The starting design is a 79-residue minibinder that lays a short strand along an exposed strand of its target, a tRNA-specific adenosine deaminase from Alphaproteobacteria, and rests its fourth helix on the neighboring surface. All structures and outcomes here are computed predictions, untested by experiment.

Target sequence: MSYQIDYMRIAIEEAMKAKNKQEVPVGAVIVDDKGEVIAKAHNLVELNNNSTCHAEKLVIEKVLHITGNRFLNTYDLWVTLEPCIMCAGIIKQTRIRRLYFGAEDKKGGAIENGPQVLKKDEANGSIEIYSGFLQDESELLLKDFFSKLRSN

Starting design: QPYGYYRVPRDPEKAREMLRKMKERFGGSDDPQLRELAALFTPEDLADPKFNAREMLQEVRARFASNERFKQFLREEQQ

Predicted complex (target, then binder):
């Protein structure tokens, strides 16, 4: 039987692909309301020489293209790291139904930390936010990646 | 913690306690989904130190996210 937590495992597999490309190991998956994985992506900032190529942005753009929809209000986003301010804004703009994330990003995150862009106000009351999914696994990937950068 | 945000606890014992509360709340529920939730694990599972309560809690929160009574339970527990 396929478990819902497996979507985060797929996102972690994407994060490992980013790590193997010398990218910050962040992966993301979008799932439709029938449980189907529609798209997956990982961080490509260095490879694309583009500071906006975060996993969340890339996977959302793929789903918008695949579906032809302007909004994603029946889709769930699973991402291994707390979204930054840019990606939180994209999540808000596209009306993602549910955000699931793994590790906190105390320095750059914008959901539970920092500017808390999706904090409830009159416009933002509908998005559901769940955190801590496979947090230890996501943290390990990031810790290992950044420890190798410091040793270089 | 912002209102309406639901973090899976790092502490396995806190995860076990949340699962225990869910079983107590929903074990006799008239909602078939909530009875299914309560049946995913047993009191013996919760007493077993090898039972991965954190993974079960993650699965329960994701699987029943569309159930309004489950979401109400999450809001009540956050308060």
């Amino acid at each position: 039987m396929s478990y819902q937590i497996d979507y985060m495992r797929i996102a972690i597999e994407e994060a490992m692909k980013a790590k193997n490309k010398q990218e910050v190991p962040v992966g993301a998956v979008i799932v439709d309301d029938k449980g189907e994985v529609i798209a997956k992506a990982h961080n490509l900032v260095e490879l694309n020489n583009n500071s906006t190529c975060h996993a969340e942005k890339l996977v959302i753009e793929k789903v918008l293209h695949i579906t032809g929809n302007r909004f994603l209000n029946t889709y769930d986003l699973w991402v291994t790291l707390e979204p930054c301010i840019m990606c939180a804004g994209i999540i808000k703009q596209t009306r993602i139904r549910r955000l699931y994330f793994g590790a906190e990003d105390k320095k750059g995150g914008a959901i539970e930390n920092g500017p808390q862009v999706l904090k409830k106000d009159e416009a933002n009351g509908s998005i559901e936010i769940y955190s801590g999914f496979l947090q230890d696994e996501s943290e390990l990937l990031l810790k290992d990646f950044f420890s190798k950068l410091r040793s270089n | 913690q912002p209102y309406g945000y639901y973090r899976v606890p790092r502490d396995p014992e806190k995860a076990r306690e949340m699962l225990r509360k869910m079983k107590e709340r929903f074990g006799g529920s008239d909602d078939p989904q909530l009875r299914e939730l309560a049946a995913l694990f047993t009191p013996e599972d919760l007493a077993d130190p090898k039972f991965n309560a954190r993974e079960m809690l993650q699965e329960v929160r994701a699987r029943f996210a569309s159930n309004e009574r489950f979401k109400q339970f999450l809001r009540e527990e956050q308060q």

The binder's Tyr6 and Val8 form backbone hydrogen bonds with the target's Ile129 and Ser131. Around this pairing, binder Arg7 makes a salt bridge to target Glu112, Arg10 to Asp136 and Glu139, and Arg54 to Asp136. From the helix, binder Gln58 lies against target Ile5 and Phe133. Each variant is built on the running best and compared with it, and every replacement is in the binder.

If R7Y+R10K is adopted, the running best is predicted to remain by far the better binder. The model cannot place this variant reliably, so there are no new contacts to inspect. Tyrosine cannot reproduce the salt bridge from binder Arg7 to target Glu112, and lysine offers fewer hydrogen-bond donors than Arg10 did. Either could matter.

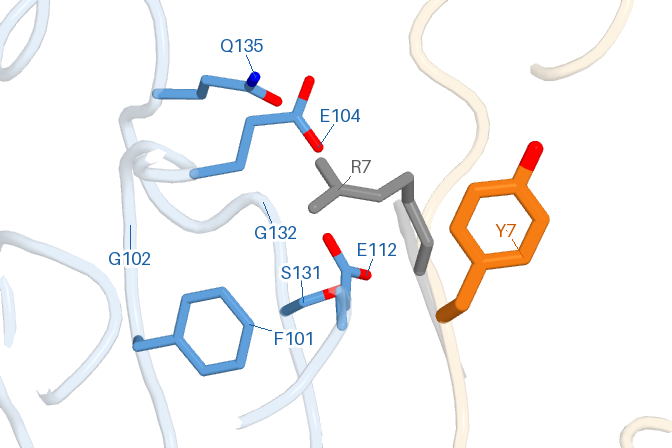
R7Y near target Glu104, Glu112 and Gln135, with the old side chain in gray, the new one in orange and target residues in blue. Here and below, any dashes link polar atoms that lie close in one sampled model; the discussion ignores those that don't recur across predictions.

With R10K+L74W, predicted binding moves sharply downward. Again the binding mode is uncertain. Binder Leu74, in the fifth helix, only grazed target Tyr130, and tryptophan may be too bulky there. The recurrence of R10K suggests, without proving, that a positive charge alone cannot replace arginine beside the target's Asp136 and Glu139.

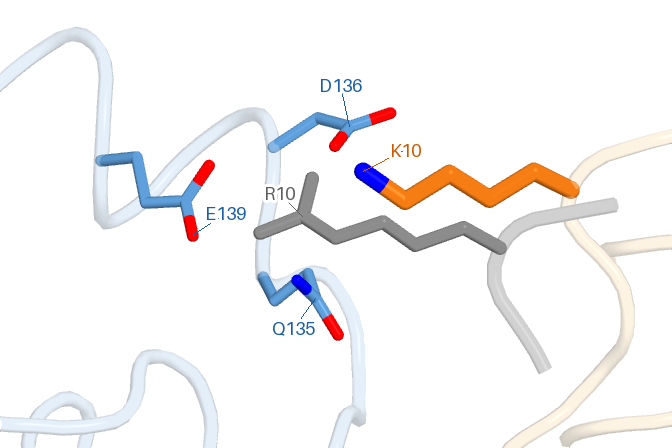
R10K near target Gln135, Asp136 and Glu139.

What Q58E+R61M does to modelled binding is improve it greatly. In the fourth helix, binder Glu58 keeps the contact with target Phe133 and the hydrogen bond to the Leu134 backbone, though it loses Ile5. Binder Met61 settles against target Tyr130, which arginine merely brushed, and a flexible nonpolar chain plausibly suits that ring better. Elsewhere, binder Arg7 gains a salt bridge to target Glu104, while Tyr5 loses its hydrogen bond to the target's Leu118 backbone. Both replacements are carried forward.

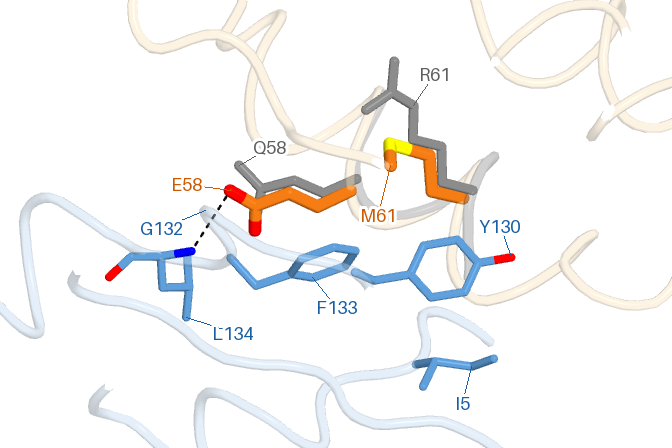
Q58E+R61M among target Ile5, Tyr130, Phe133 and Leu134.

For predicted binding, Y6F+E58M is beneficial. Binder Phe6 keeps the strand pairing and the contact with target Tyr130. Binder Met58 gives up the backbone hydrogen bond but covers target Ile5, Phe133 and Leu134. Exchanging a carboxylate for a nonpolar chain on this hydrophobic patch is the likelier source of the gain, and the variant becomes the running best.

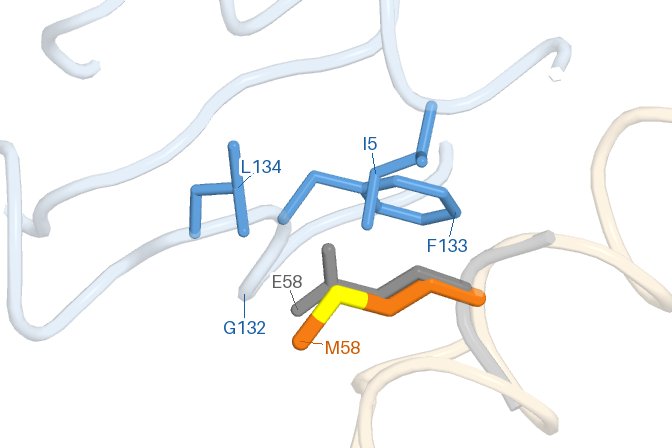
E58M among target Ile5, Phe133 and Leu134.

With A62M+S66W, the running best is expected to keep a wide lead. Binder Ala62 fitted against target Gln4 and Trp78, whereas methionine reaches Asp6, Trp78 and Phe133. In the following loop, binder Trp66 loses serine's hydrogen bond to target Arg98 and makes only glancing contacts. The binder shifts, and its Glu55 loses the salt bridge to target Arg9, suggesting too little room for this much bulk.

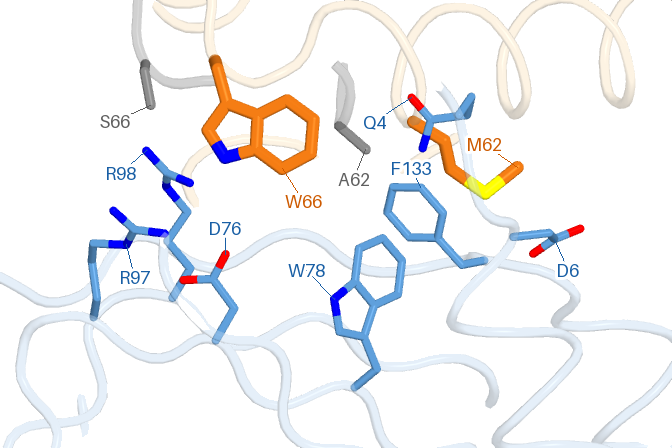
A62M+S66W near target Gln4, Asp6, Trp78, Arg98 and Phe133.

The predicted direction for G4W+S66Y is downward. Just before the binder's strand, Trp4 retains glycine's backbone pairing with target Ile129 and adds side-chain contact with Lys119 and Ile129. Binder Tyr66, however, hardly reaches target Arg98, and the hydrogen bonds to that residue from binder positions 65 and 66 disappear. These losses may outweigh the added surface.

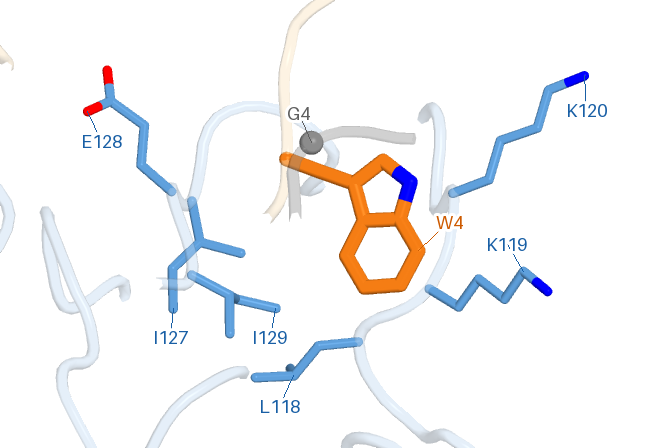
G4W near target Lys119 and Ile129.

R10H+M58Q greatly reduces modelled binding. Binder His10, shorter than arginine and mostly neutral, has no lasting contact with the target, so the salt bridges to Asp136 and Glu139 are gone. Binder Gln58 recovers the hydrogen bond to the target's Leu134 backbone but keeps only Phe133 of its three hydrophobic partners. Both changes could contribute.

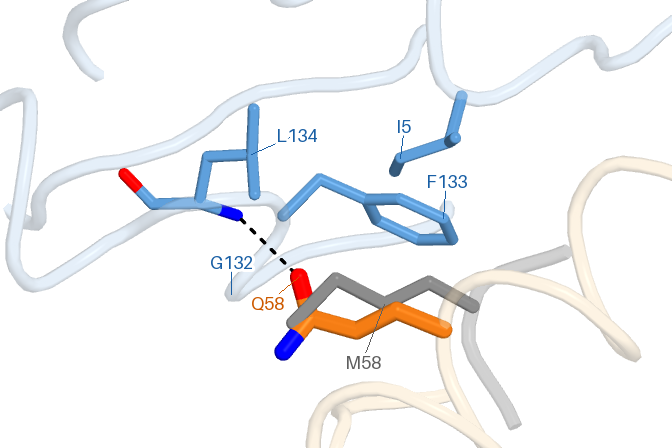
M58Q beside target Ile5, Phe133 and Leu134.

Y5F+F6Y is predicted to benefit binding. Binder Tyr5 lay against target Ile111, Glu112 and Ile129, and phenylalanine adds Leu118 and Lys119. Without a hydroxyl to accommodate, the ring may sit better in this largely nonpolar recess. Restoring binder Tyr6 leaves that position's contacts unchanged. The pair is kept as the new running best.

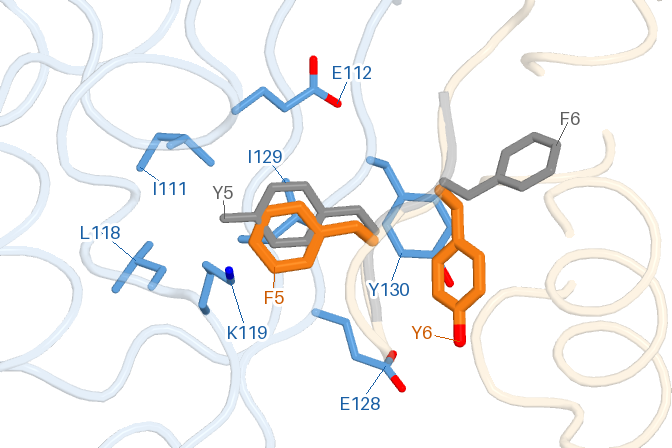
Y5F+F6Y among target Ile111, Leu118, Lys119, Ile129 and Tyr130.

If Y3Q+M58Y is made, the running best should remain much the stronger binder, according to the model. Binder Tyr3, in the N-terminal loop, rested on target Lys120, which glutamine only skims. Binder Tyr58 contacts target Ile5, Phe133 and Leu134 and hydrogen-bonds to the Leu134 backbone, but neighboring binder Glu59 loses its bonds to the backbone of target Gln4 and Ile5. A rigid ring may fill the patch at its neighbor's expense.

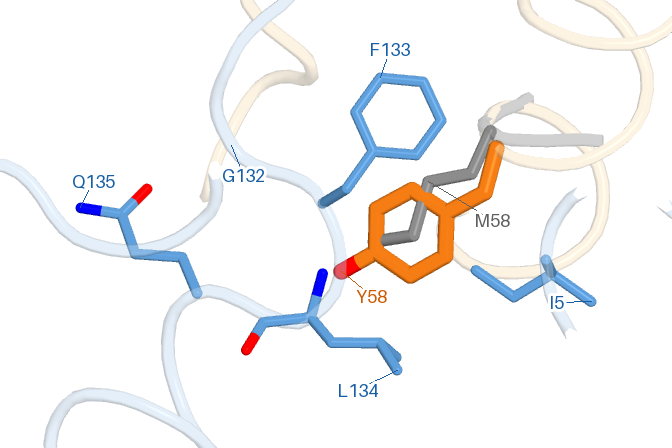
M58Y beside target Ile5, Phe133 and Leu134.

For R54Y+K71R, computed binding falls steeply. In the fourth helix, binder Tyr54 trades the salt bridge to target Asp136 for hydrogen bonds to the backbone of Gly132, Leu134 and Gln135. Binder Arg71 preserves lysine's salt bridge to target Glu128. The lost charge pair is the more obvious suspect, although binder Phe5 also loses target Leu118 and Lys119.

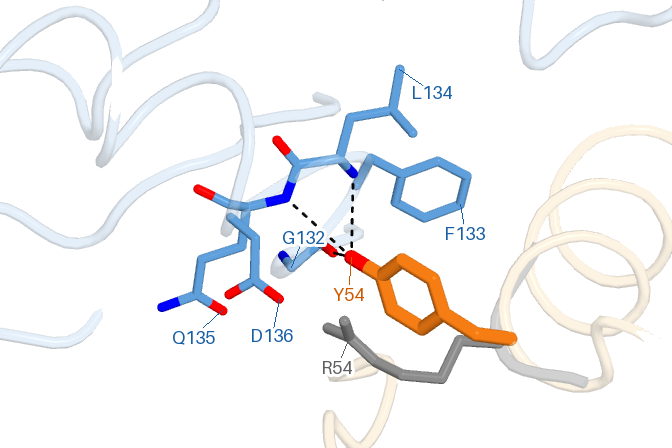
R54Y near target Gly132, Leu134, Gln135 and Asp136.

The expected effect of E44A+M58E is to reduce binding. Binder position 44, in the third helix, has no persistent target contact with either residue. Binder Glu58 touches target Ile5, Phe133 and Leu134 and bonds to the Leu134 backbone, but it puts a charge on a hydrophobic surface, and binder Met61 loses target Phe133. This supports methionine over glutamate at 58, although an indirect effect of E44A remains possible.

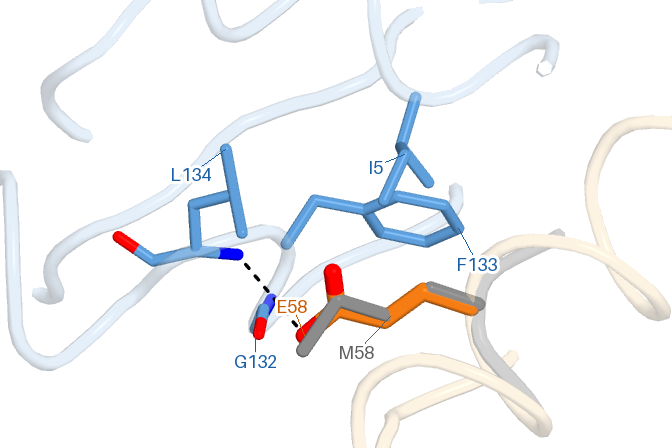
M58E beside target Ile5, Phe133 and Leu134.

In the model, Y3L+F70T is beneficial for binding. Binder Leu3 lies against target Lys120 as tyrosine did, while position 70, in the fifth helix, stays out of steady contact. Binder Glu55 newly touches target Leu134, but the contacts do little to explain the gain. Both replacements pass into the running best.

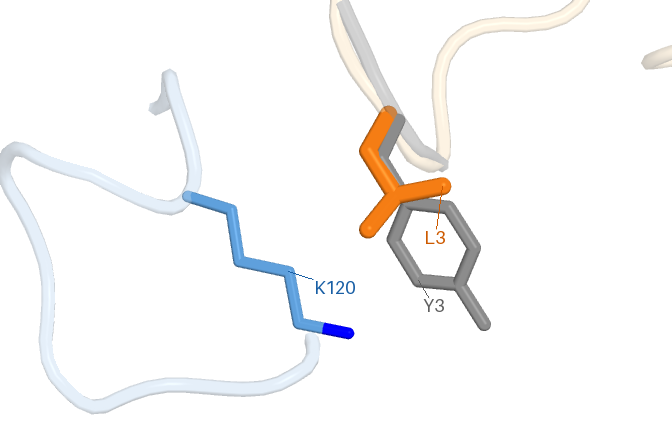
Y3L beside target Lys120.

Against Y6F+R63V, the running best is predicted to bind far better. Binder Phe6 preserves the strand contacts, and Val63 skims only target Gln4 where arginine loosely touched the first four residues. Binder Pro2 loses target Lys119, and Phe5 loses Glu112. These modest changes do not account well for so large a drop, particularly as Phe6 was part of an earlier improvement.

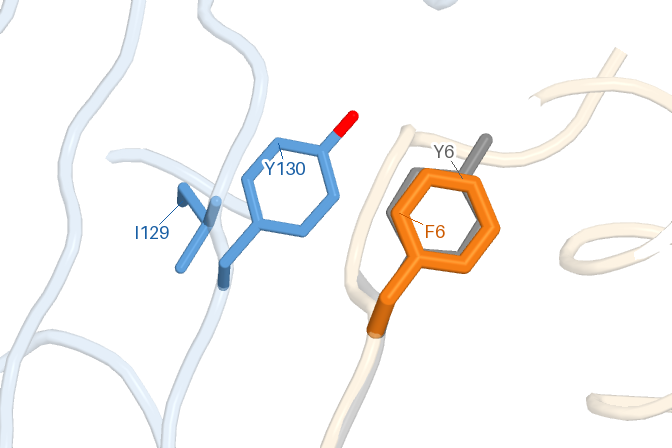
Y6F beside target Ile129 and Tyr130.

Y6F+R7K sends predicted binding far downward. Binder Phe6 again keeps its contacts. Binder Lys7 retains salt bridges to target Glu104 and Glu112 but loses arginine's hydrogen bonds to Ser131 and Gln135, and binder Phe5 loses target Ile111 and Leu118. The site appears to use arginine's branched guanidinium group as well as its charge, though Y6F may share responsibility.

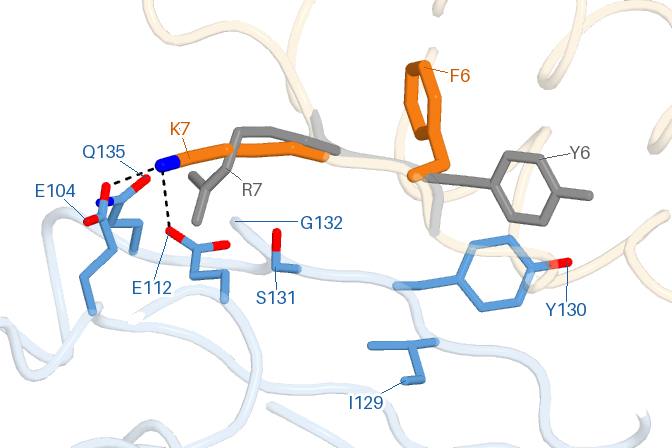
Y6F+R7K near target Glu104, Glu112, Tyr130, Ser131 and Gln135.

What Q1V+E59R does to expected binding is reduce it greatly. Binder Val1 cannot make glutamine's side-chain hydrogen bond to target Glu112. In the fourth helix, binder Glu59 lay against target Tyr3 and Gln4 and hydrogen-bonded to the backbone of Gln4 and Ile5, whereas arginine scarcely meets Gln4. A carboxylate suits exposed backbone NH groups, and arginine, itself a donor, cannot fill that role.

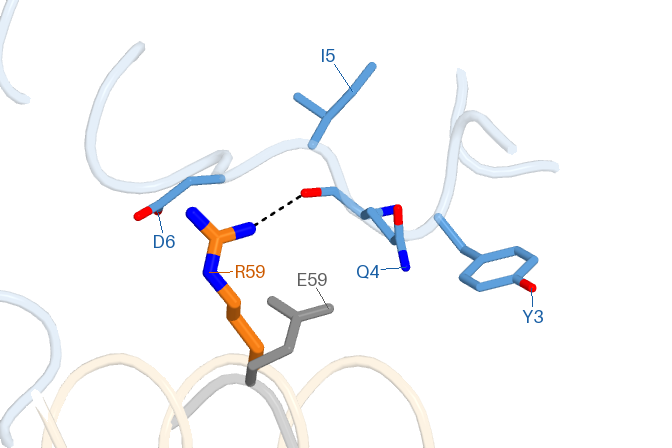
E59R near target Tyr3, Gln4 and Ile5.

For modelled binding, F5M+S66Q is harmful. Binder Met5 retains target Lys119 and Ile129 but loses Ile111, Glu112 and Leu118, so a slender chain seems to fill the recess less well than a ring. Binder Gln66 loses the hydrogen bond to target Arg98 despite being polar, which suggests that serine's short reach matters.

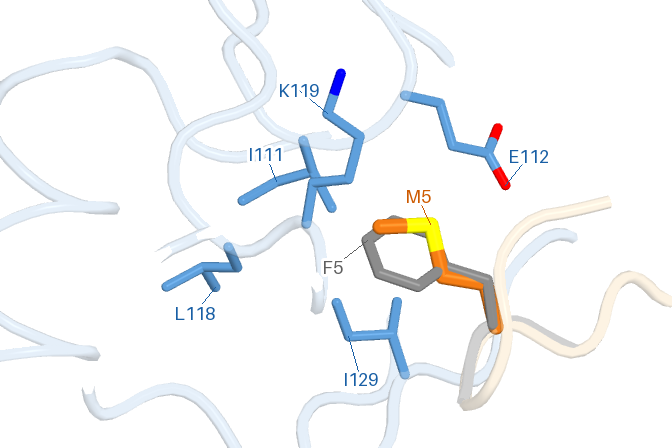
F5M among target Ile111, Glu112, Leu118, Lys119 and Ile129.

If Q1R+R7N is introduced, the running best is expected to stay far ahead. Binder Arg1 forms a salt bridge to target Glu112, but Asn7 keeps only the hydrogen bond to Ser131, giving up both salt bridges and the bond to Gln135. Binder Ser66 also loses its bond to target Arg98. A charge on the terminus appears to be a poor substitute for one held on the paired strand.

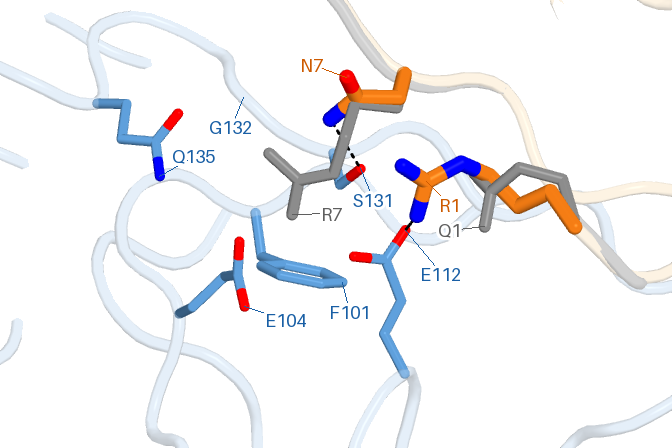
Q1R+R7N near target Glu104, Glu112, Ser131 and Gln135.

With R7W+E59I, the computed direction is strongly downward. Binder Trp7 merely leans on target Ser131, and Ile59 on target Ile5. Two sets of salt bridges or hydrogen bonds have been exchanged for limited nonpolar contact, probably leaving the target's polar groups unsatisfied. Binder Phe5 also loses target Leu118 and Lys119.

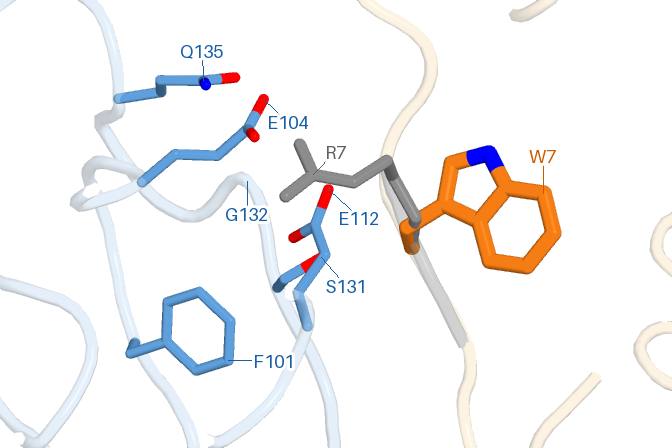
R7W near target Glu104, Glu112, Ser131 and Gln135.

Q1K+R7L greatly weakens predicted binding. Binder Lys1 finds no stable partner, losing glutamine's bond to target Glu112, and Leu7 contacts only target Ser131. Like the other uncharged residues tried at position 7, leucine has no way to balance the target's Glu104 and Glu112.

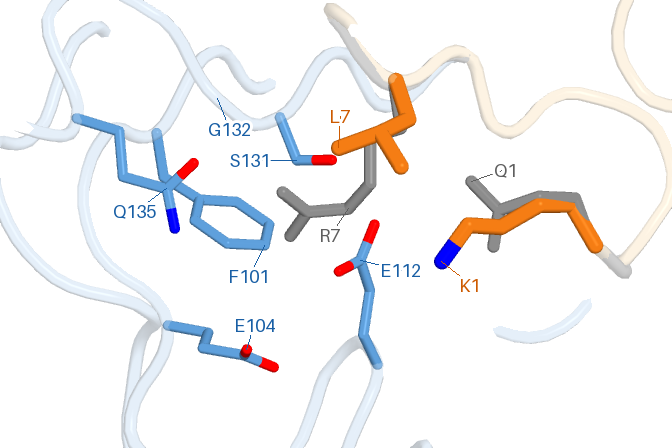
Q1K+R7L near target Glu104, Glu112, Ser131 and Gln135.

The best design overall is the one reached with Y3L+F70T. It differs from the start by Y3L+Y5F+Q58M+R61M+F70T, has a confidently modelled interface and is predicted to bind far better.

Final design: QPLGFYRVPRDPEKAREMLRKMKERFGGSDDPQLRELAALFTPEDLADPKFNAREMLMEVMARFASNERTKQFLREEQQ

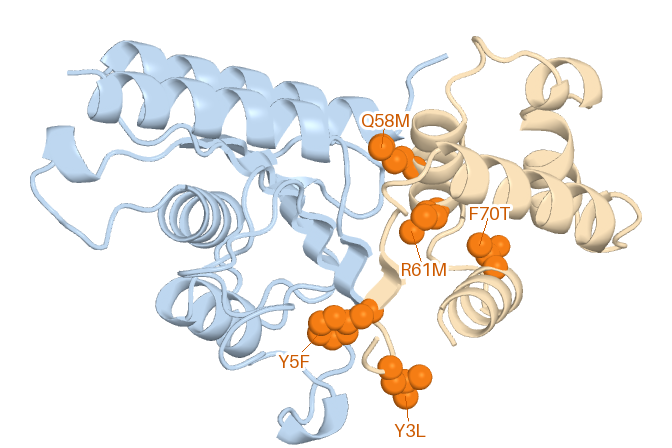
The final complex, with the target in pale blue, the binder in pale orange and the side chains that differ from the start as orange spheres.

Because replacements came in pairs, the preferences at single positions are inferences. The predictions favor a binder strand paired with the target's Ile129 and Ser131, supported by nonpolar side chains of the right shape: Phe5 in the recess formed by target Ile111, Leu118 and Ile129, Leu3 on Lys120, an aromatic residue at 6 against Tyr130, Met58 over Ile5, Phe133 and Leu134, and Met61 on Tyr130 and Phe133.

They also favor keeping the polar network. Binder Arg7 serves target Glu104, Glu112, Ser131 and Gln135, Arg10 serves Asp136 and Glu139, and Arg54 serves Asp136. Binder Glu59 holds the target's N-terminal backbone, while Ala62 stays small beside Trp78 and Ser66 bonds to Arg98. The changes to avoid, on these predictions, are replacing those arginines (even with lysine at 7 or 10), removing the carboxylate at 59, putting a polar or aromatic residue in place of Met58, and adding bulk at 62 or 66.